Researcher: How does a nanobody grip a mostly helical surface where small alanines lie among bulky and polar side chains? The target is a SWIM-type domain-containing protein from Opitutae.

Target: MFSAAKDAMASRAAQAYLNNRIARYGRLQELRIDSRARTMEGTCLLDGERTPITIQVERYEISERDGAKYLTMHRCRCARPWLQNLLRDFVEGRSVELPAWAAAAL

Starting nanobody: EVQLVESGGGLVQPGGSLRLSCTTSTSISSIYYLGWYRQAPGKQRELVASIFSTGSKNYADSMKGRFTISRDNARNTVFLEMNNLTTEDTAVYYCNAVILLSSTYLDDYWGQGTQVTVSS

Predicted complex (target, then binder):
Amino acid sequence: MFSAAKDAMASRAAQAYLNNRIARYGRLQELRIDSRARTMEGTCLLDGERTPITIQVERYEISERDGAKYLTMHRCRCARPWLQNLLRDFVEGRSVELPAWAAAAL
Amino acid sequence: EVQLVESGGGLVQPGGSLRLSCTTSTSISSIYYLGWYRQAPGKQRELVASIFSTGSKNYADSMKGRFTISRDNARNTVFLEMNNLTTEDTAVYYCNAVILLSSTYLDDYWGQGTQVTVSS
């Protein structure tokens, strides 16, 4: 089910932005955002891997400070235990600044 | 390749007004996002105002309703009207355009900037 509430172009902008940020590690092939449930799911092909992995963010928050928007991801899940541990240790709970044009989909 | 040319900057007294213009070399109706940013010496570049292809507008809270963003599609121009200027508004103002090429690619363009100086 697509999230029609957040404009298809805004979803494409968010995916393109994230792709640019992870380019050293892999490529985000698909990004699905549910802005009502505050969830997202990304399908990512990591460099050196043959099979894409799915990373689920079971809850995210958008906050604003001094006119800047920030993304915080909670409860990141994936099928590879080492990657899930890495996401829990280094990604969950951390705020990342987003440009306004990338945040529009969230 | 898209070029952005800012104009309208200059010296103005406190309480004064300026209108900045940013003219694009491509059709403005095909641009996903147009934004005005500013950078004062020693400060980080900050968003002032933006307008999406849908017409939705955003303003930084610190502008206190003093600034208005608008666009003229026929002239491929986006404007920033700045009123009740103070010395804290002194900065180089930059035009930014984001064009979506696909879900994987975007182009992000910046102008060279126009100086706004608010001084007695």

Modeller: Every structure and outcome here is computed, not measured. Numbering runs sequentially along each chain, without an antibody scheme. Initially, binder Tyr32, Tyr33, Phe52, Val98 and Leu106 surround the target's Trp101, while the CDR3 loop lies along a target helix running through Met9, Ala13 and Ala16.

Researcher: Would Thr104Asn+Asp108Glu in CDR3 likely compromise the binder's hold?

Modeller: Unlikely; the hold is predicted to tighten. Thr104 only grazes target Ala16 and Asn19, whereas asparagine's amide hydrogen-bonds to target Gln15 and Asn19. Binder Glu108 brushes target Trp101, where aspartate has no lasting contact. The hydrogen bonds are a plausible cause, but neither change is isolated. Both enter the working design.

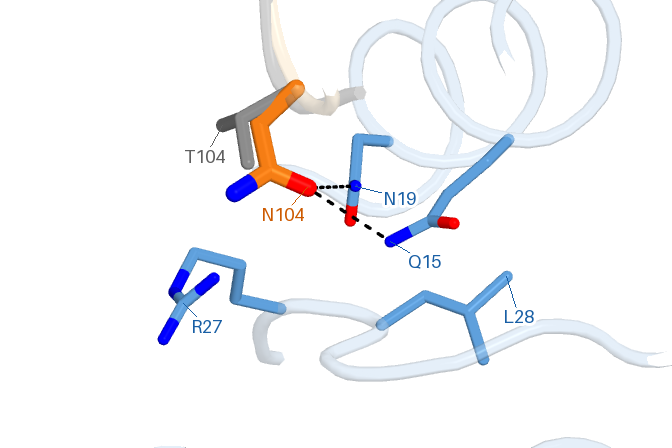
Thr104Asn near target Gln15 and Asn19, with the old side chain gray, the new one orange and target residues blue. These views use one predicted model apiece and draw its polar contacts as dashes; the text counts only contacts that most of the models share.

Researcher: Up, down or flat: how does Asn96Lys affect binding?

Modeller: Flat, in the prediction. Either side chain at this CDR3 position only skims target Trp101, so the added charge appears to find no partner. Asn96 stays.

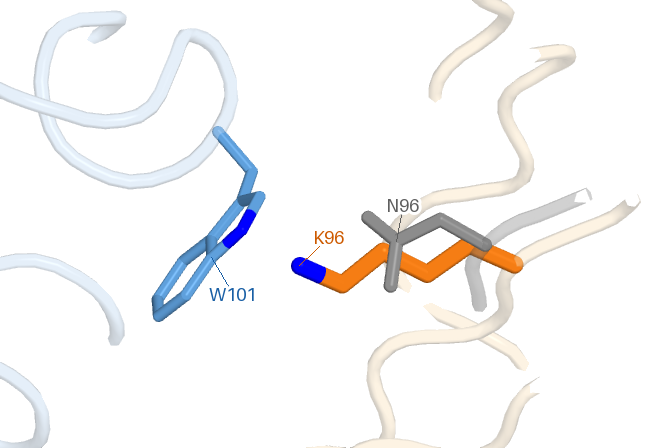
Asn96Lys beside target Trp101.

Researcher: Does Tyr32Arg in CDR1 do anything to binding?

Modeller: Yes, it greatly weakens predicted binding. Tyr32 rests against target Met9 and Ala13 and hydrogen-bonds to the backbone of target Trp101. With arginine, no reliable binding arrangement emerges. A flexible, charged chain probably suits this nonpolar patch poorly. Tyr32 stays.

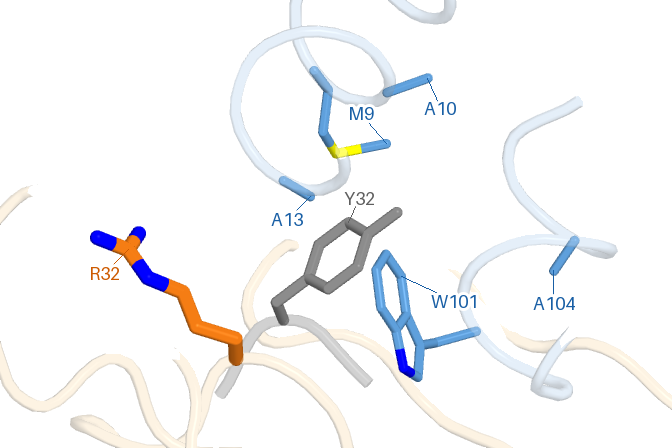
Tyr32Arg among target Met9, Ala13 and Trp101.

Researcher: Can I order Leu106Phe without worrying about losing binding?

Modeller: On the prediction, yes; binding should improve. This CDR3 leucine touches target Ala16 and Trp101, and phenylalanine extends that to Tyr17 and Asn20. Its broad ring seems to bridge the two helical segments better. Elsewhere, binder Thr54 gains target Lys6, while binder Leu100 loses target Met9. Phe106 joins the working design.

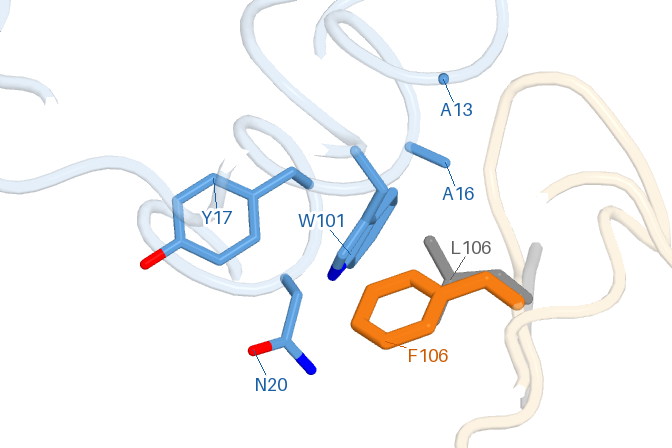
Leu106Phe with target Ala16, Tyr17, Asn20 and Trp101.

Researcher: Would Phe52Gln in CDR2 compromise the hold?

Modeller: Yes, the model expects a looser hold. Phe52 lies against target Trp101 and Ala104, but glutamine keeps only the alanine. CDR3 contacts also shuffle, and binder Ser103 loses its backbone hydrogen bond to target Ala16. A polar amide is probably a poor substitute for a ring against tryptophan. Phe52 stays.

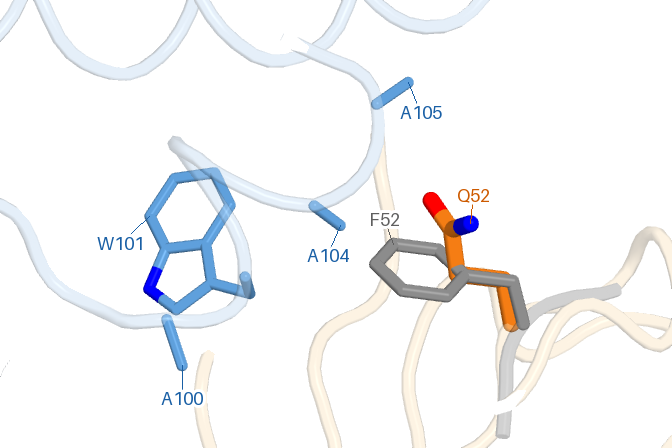
Phe52Gln near target Trp101 and Ala104.

Researcher: Up, down or flat for Val98Ile+Leu100Lys, both in CDR3?

Modeller: Sharply down, as computed. Val98 normally contacts target Trp101, and Leu100 contacts target Ala13; the pair of changes leaves no trustworthy pose. Lysine would bring a positive charge onto a nonpolar patch near target Arg12, making it a suspect, but isoleucine could contribute. Neither is kept.

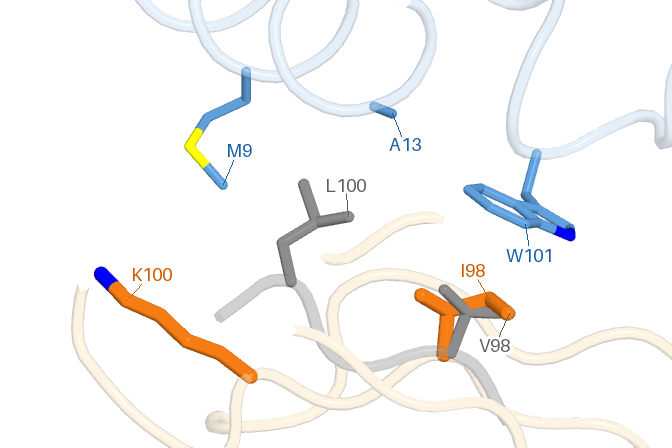
Val98Ile+Leu100Lys laid onto the earlier design's pose, with target Met9, Ala13 and Trp101.

Researcher: Does Val98Met do anything to binding?

Modeller: Not really; it is predicted to be neutral. Methionine keeps valine's contact with target Trp101 and reaches Ala13, while binder Leu100 picks up target Arg12. There seems to be room for a longer nonpolar chain, but no clear reward. Val98 stays.

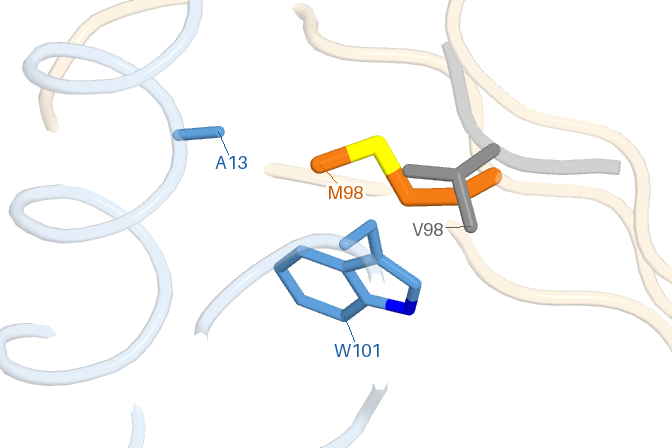
Val98Met beside target Ala13 and Trp101.

Researcher: Can I safely order Leu100Phe+Phe106Val?

Modeller: No, predicted binding drops. Phe100 adds target Arg12 to its Ala13 contact. Val106 keeps target Ala16 and Trp101 and makes a backbone hydrogen bond with Asn20, but no longer packs against Tyr17 or Asn20. Binder Ser103 loses its bond to target Ala16, although its neighbours gain hydrogen bonds. Shrinking residue 106 may be the cost, but the changes are confounded. Both are dropped.

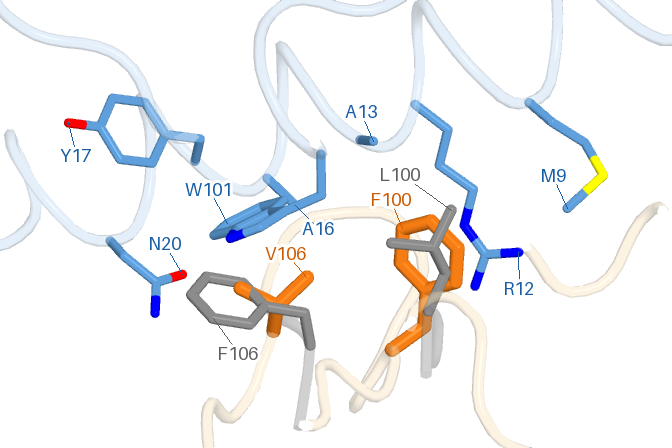
Leu100Phe+Phe106Val with target Arg12, Ala13, Tyr17 and Trp101.

Researcher: Would Leu100Ile compromise the hold?

Modeller: Unlikely; the modelled hold tightens. In the working design, leucine contacts only target Ala13, whereas isoleucine meets Met9, Arg12, Ala13 and Trp101. The two are equal in size, so branching nearer the backbone presumably gives a better fit. Ile100 is carried forward.

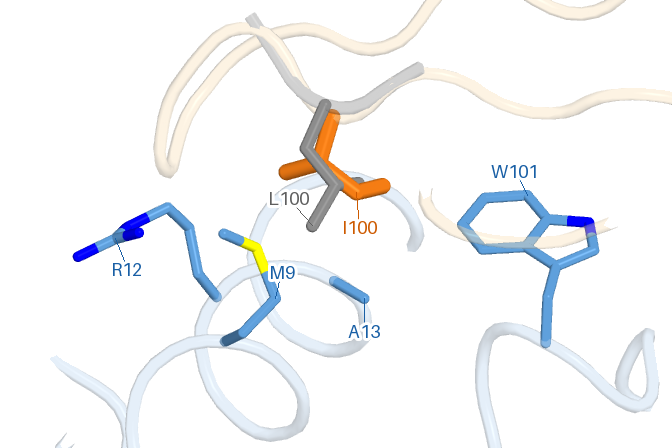
Leu100Ile among target Met9, Arg12, Ala13 and Trp101.

Researcher: Up, down or flat for Phe52Tyr?

Modeller: Flat, by the model. The ring still covers target Trp101 and Ala104, and the new hydroxyl bonds to the backbone of target Ala100, which binder Tyr33 stops touching. That exchange may cancel out, or the bond may merely replace one to water. Phe52 stays.

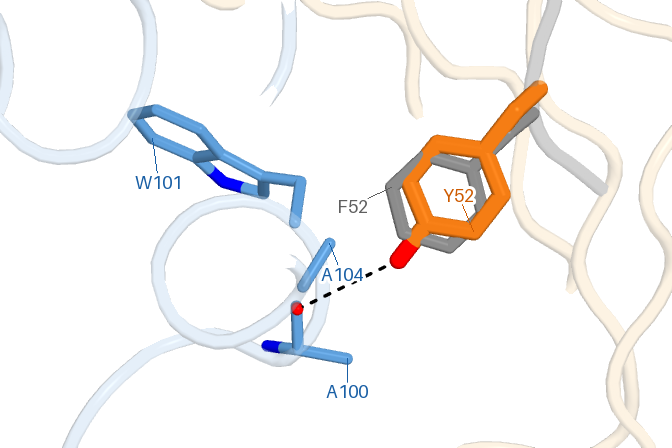
Phe52Tyr with target Ala100, Trp101 and Ala104.

Researcher: Does Ser102Gly+Ser103Val in CDR3 do anything?

Modeller: Yes, it weakens predicted binding severely. Residue 102 remains in glancing contact with target Arg12 and Ala16. Val103 keeps the backbone hydrogen bond with target Asn19, but loses serine's packing on Gln15 and its backbone-to-backbone bond with Ala16. Glycine's flexibility or valine's branching could be disturbing the loop. Both serines stay.

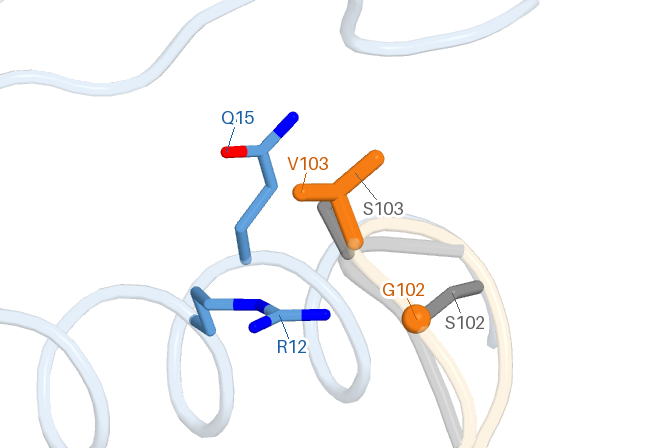
Ser102Gly+Ser103Val near target Arg12 and Gln15.

Researcher: Can I order Tyr32Val without losing binding?

Modeller: No, expect a steep drop. Tyrosine covers target Met9 and Ala13, while the valine design has no dependable pose. Since both arginine and valine fare badly, being nonpolar is evidently insufficient; tyrosine's size and shape probably matter. It stays.

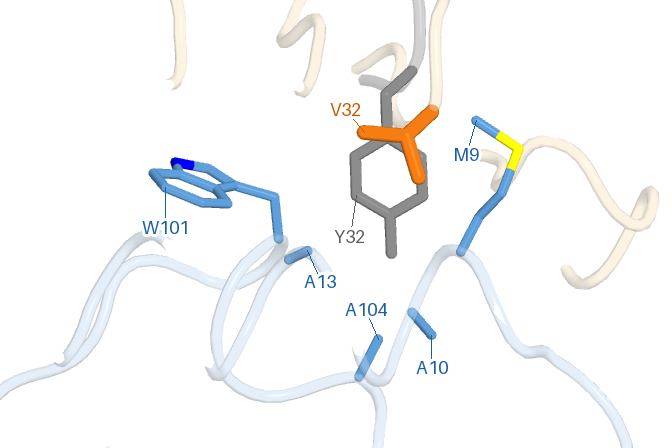
Tyr32Val near target Met9, Ala13 and Trp101.

Researcher: Would Tyr33Phe+Phe106Thr compromise the hold?

Modeller: Yes, badly, according to the prediction. In CDR1, Phe33 preserves tyrosine's contacts with target Ala100 and Trp101. Thr106 hydrogen-bonds to target Asn20 and still touches Trp101, but gives up Ala16 and Tyr17. Binder Ile100 also loses target Trp101. The lost packing points toward threonine, though the missing tyrosine hydroxyl could matter too. Neither is kept.

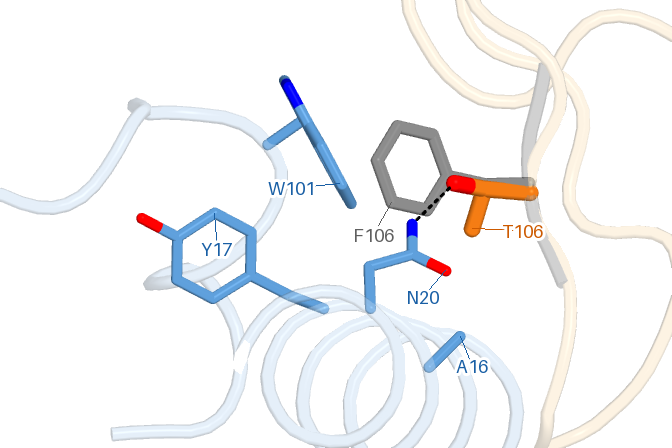
Phe106Thr with target Ala16, Tyr17, Asn20 and Trp101.

Researcher: Up, down or flat for Tyr32Phe+Phe106Ile?

Modeller: Far down, in the model. Phe32 adds target Trp101 to Met9 and Ala13, and Ile106 trades target Asn20 for Ala13. The whole binder shifts: its Phe52 and Ile100 leave target Trp101, and its Tyr37 takes over target Ala100 from Tyr33. Conservative changes can apparently unseat the interface, though I cannot apportion the effect. Both are dropped.

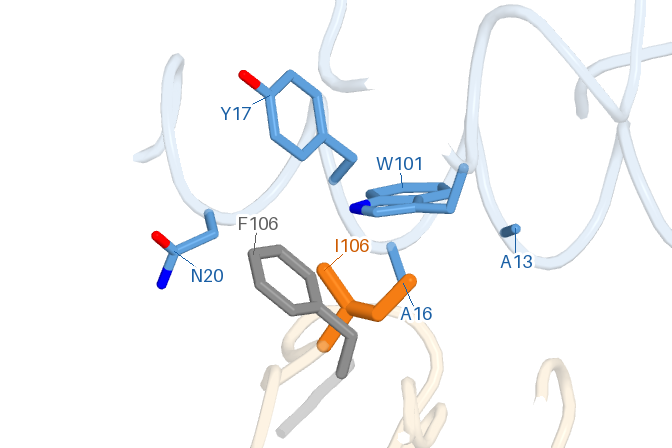
Phe106Ile among target Ala13, Ala16, Tyr17 and Trp101.

Researcher: Does Ser103Leu+Asn104Gln do anything?

Modeller: Not really; the computed effect is neutral. Leu103 retains serine's contact with target Gln15 and both backbone hydrogen bonds, and adds Arg12. Gln104 exchanges the hydrogen bond to target Asn19 for packing against Arg27, and binder Tyr33 loses target Ala100. This stretch seems tolerant while its backbone bonds survive. The working design is unchanged.

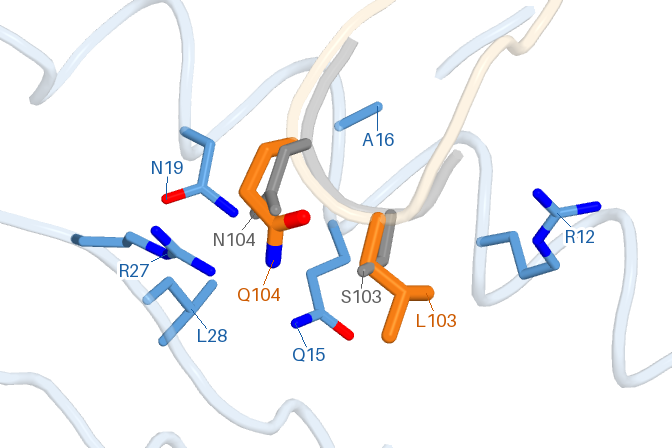
Ser103Leu+Asn104Gln near target Arg12, Gln15, Asn19 and Arg27.

Researcher: Can I order Phe52Pro without worry?

Modeller: No, binding is predicted to fall. Like glutamine, proline keeps target Ala104 but loses Trp101, and a new contact between binder Thr54 and target Met9 does not compensate. With tyrosine tolerated, the pattern suggests this position needs an aromatic ring. Phe52 stays.

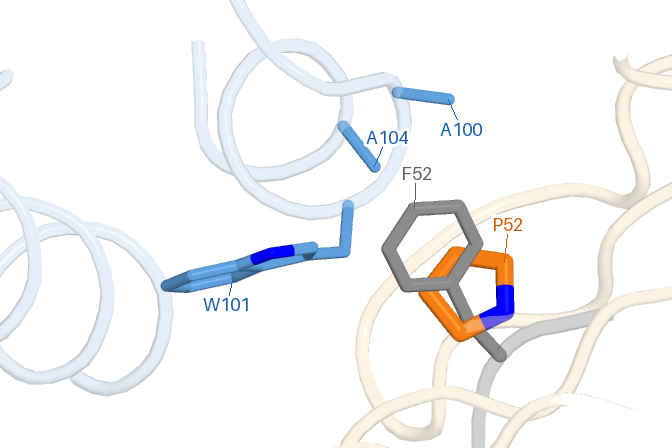
Phe52Pro beside target Trp101 and Ala104.

Researcher: Would Tyr32Arg+Asn104Met compromise the hold?

Modeller: Yes, the predicted hold is much weaker. Arg32 touches target Met9 but loses Ala13. Met104 lies against target Asn19 and Arg27 without asparagine's hydrogen bond. Arginine alone is very damaging in the earlier design, so it could account for this, leaving methionine's effect unknown. Neither is kept.

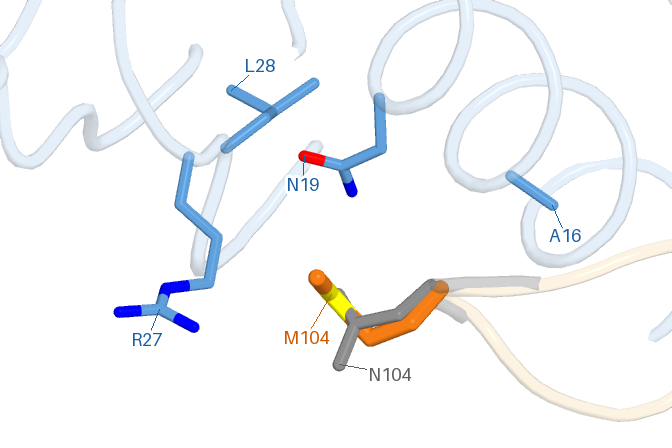
Asn104Met near target Asn19 and Arg27.

Researcher: Up, down or flat for Tyr32Trp+Ser103Ile?

Modeller: Steeply down, as modelled. Trp32 keeps target Ala13 but swaps Met9 for Trp101 and Ala105, while binder Phe52 and Ile100 lose target Trp101. Ile103, like valine, loses the backbone bond to target Ala16. An oversized ring and branching near the loop backbone are both plausible causes. Both changes are dropped.

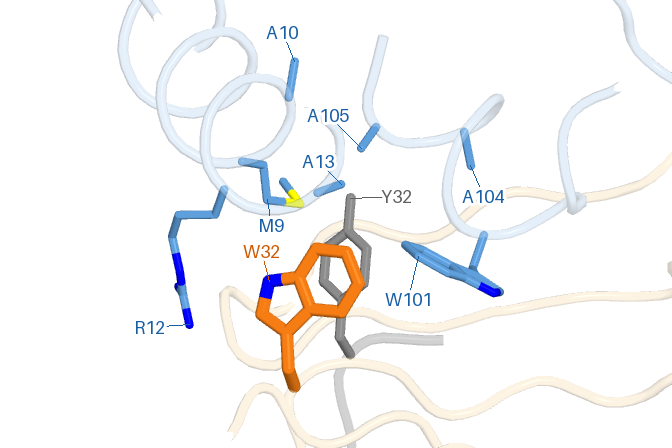
Tyr32Trp among target Met9, Ala13, Trp101 and Ala105.

Researcher: Does Ile100Val do anything?

Modeller: Not really; predicted binding is about the same. Valine keeps target Arg12 and Ala13 but loses Met9 and Trp101, so contacts alone do not explain the result. Perhaps the branching it shares with isoleucine matters more than reach. Ile100 stays.

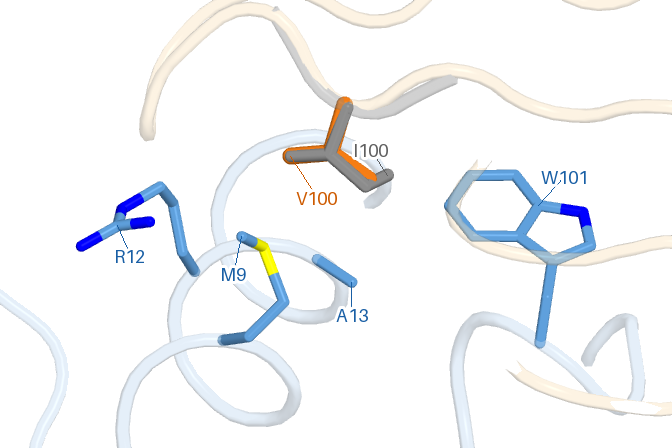
Ile100Val with target Met9, Arg12, Ala13 and Trp101.

Researcher: Which design comes out best overall?

Modeller: The one carrying Leu100Ile+Thr104Asn+Leu106Phe+Asp108Glu. It is predicted to bind far better than the start, with a confidently modelled interface.

Its sequence: EVQLVESGGGLVQPGGSLRLSCTTSTSISSIYYLGWYRQAPGKQRELVASIFSTGSKNYADSMKGRFTISRDNARNTVFLEMNNLTTEDTAVYYCNAVIILSSNYFDEYWGQGTQVTVSS

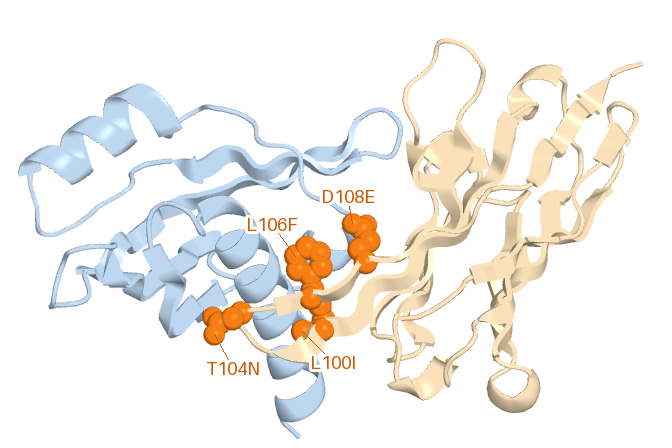
The final complex, with the target pale blue, the binder pale orange and side chains that differ from the start as orange spheres.

Researcher: What does this target want from a binder?

Modeller: The predictions favor close, largely nonpolar packing around target Trp101 and along the helix from Met9 to Asn20. On the binder, that means tyrosine at 32, phenylalanine or tyrosine at 52, phenylalanine at 106, and isoleucine or valine at 100. Valine or methionine serves at 98, with Tyr33 alongside.

At the polar edge, they favor a CDR3 backbone that hydrogen-bonds to target Ala16 and Asn19. Ser103 with Asn104 does this, as does Leu103 with Gln104.

They argue against replacing Tyr32 or removing the aromatic ring at 52. Smaller residues at 106, lysine at 100, and valine or isoleucine at 103 also look risky, though that evidence comes mostly from paired changes. Extra contacts alone do not ensure better predicted binding.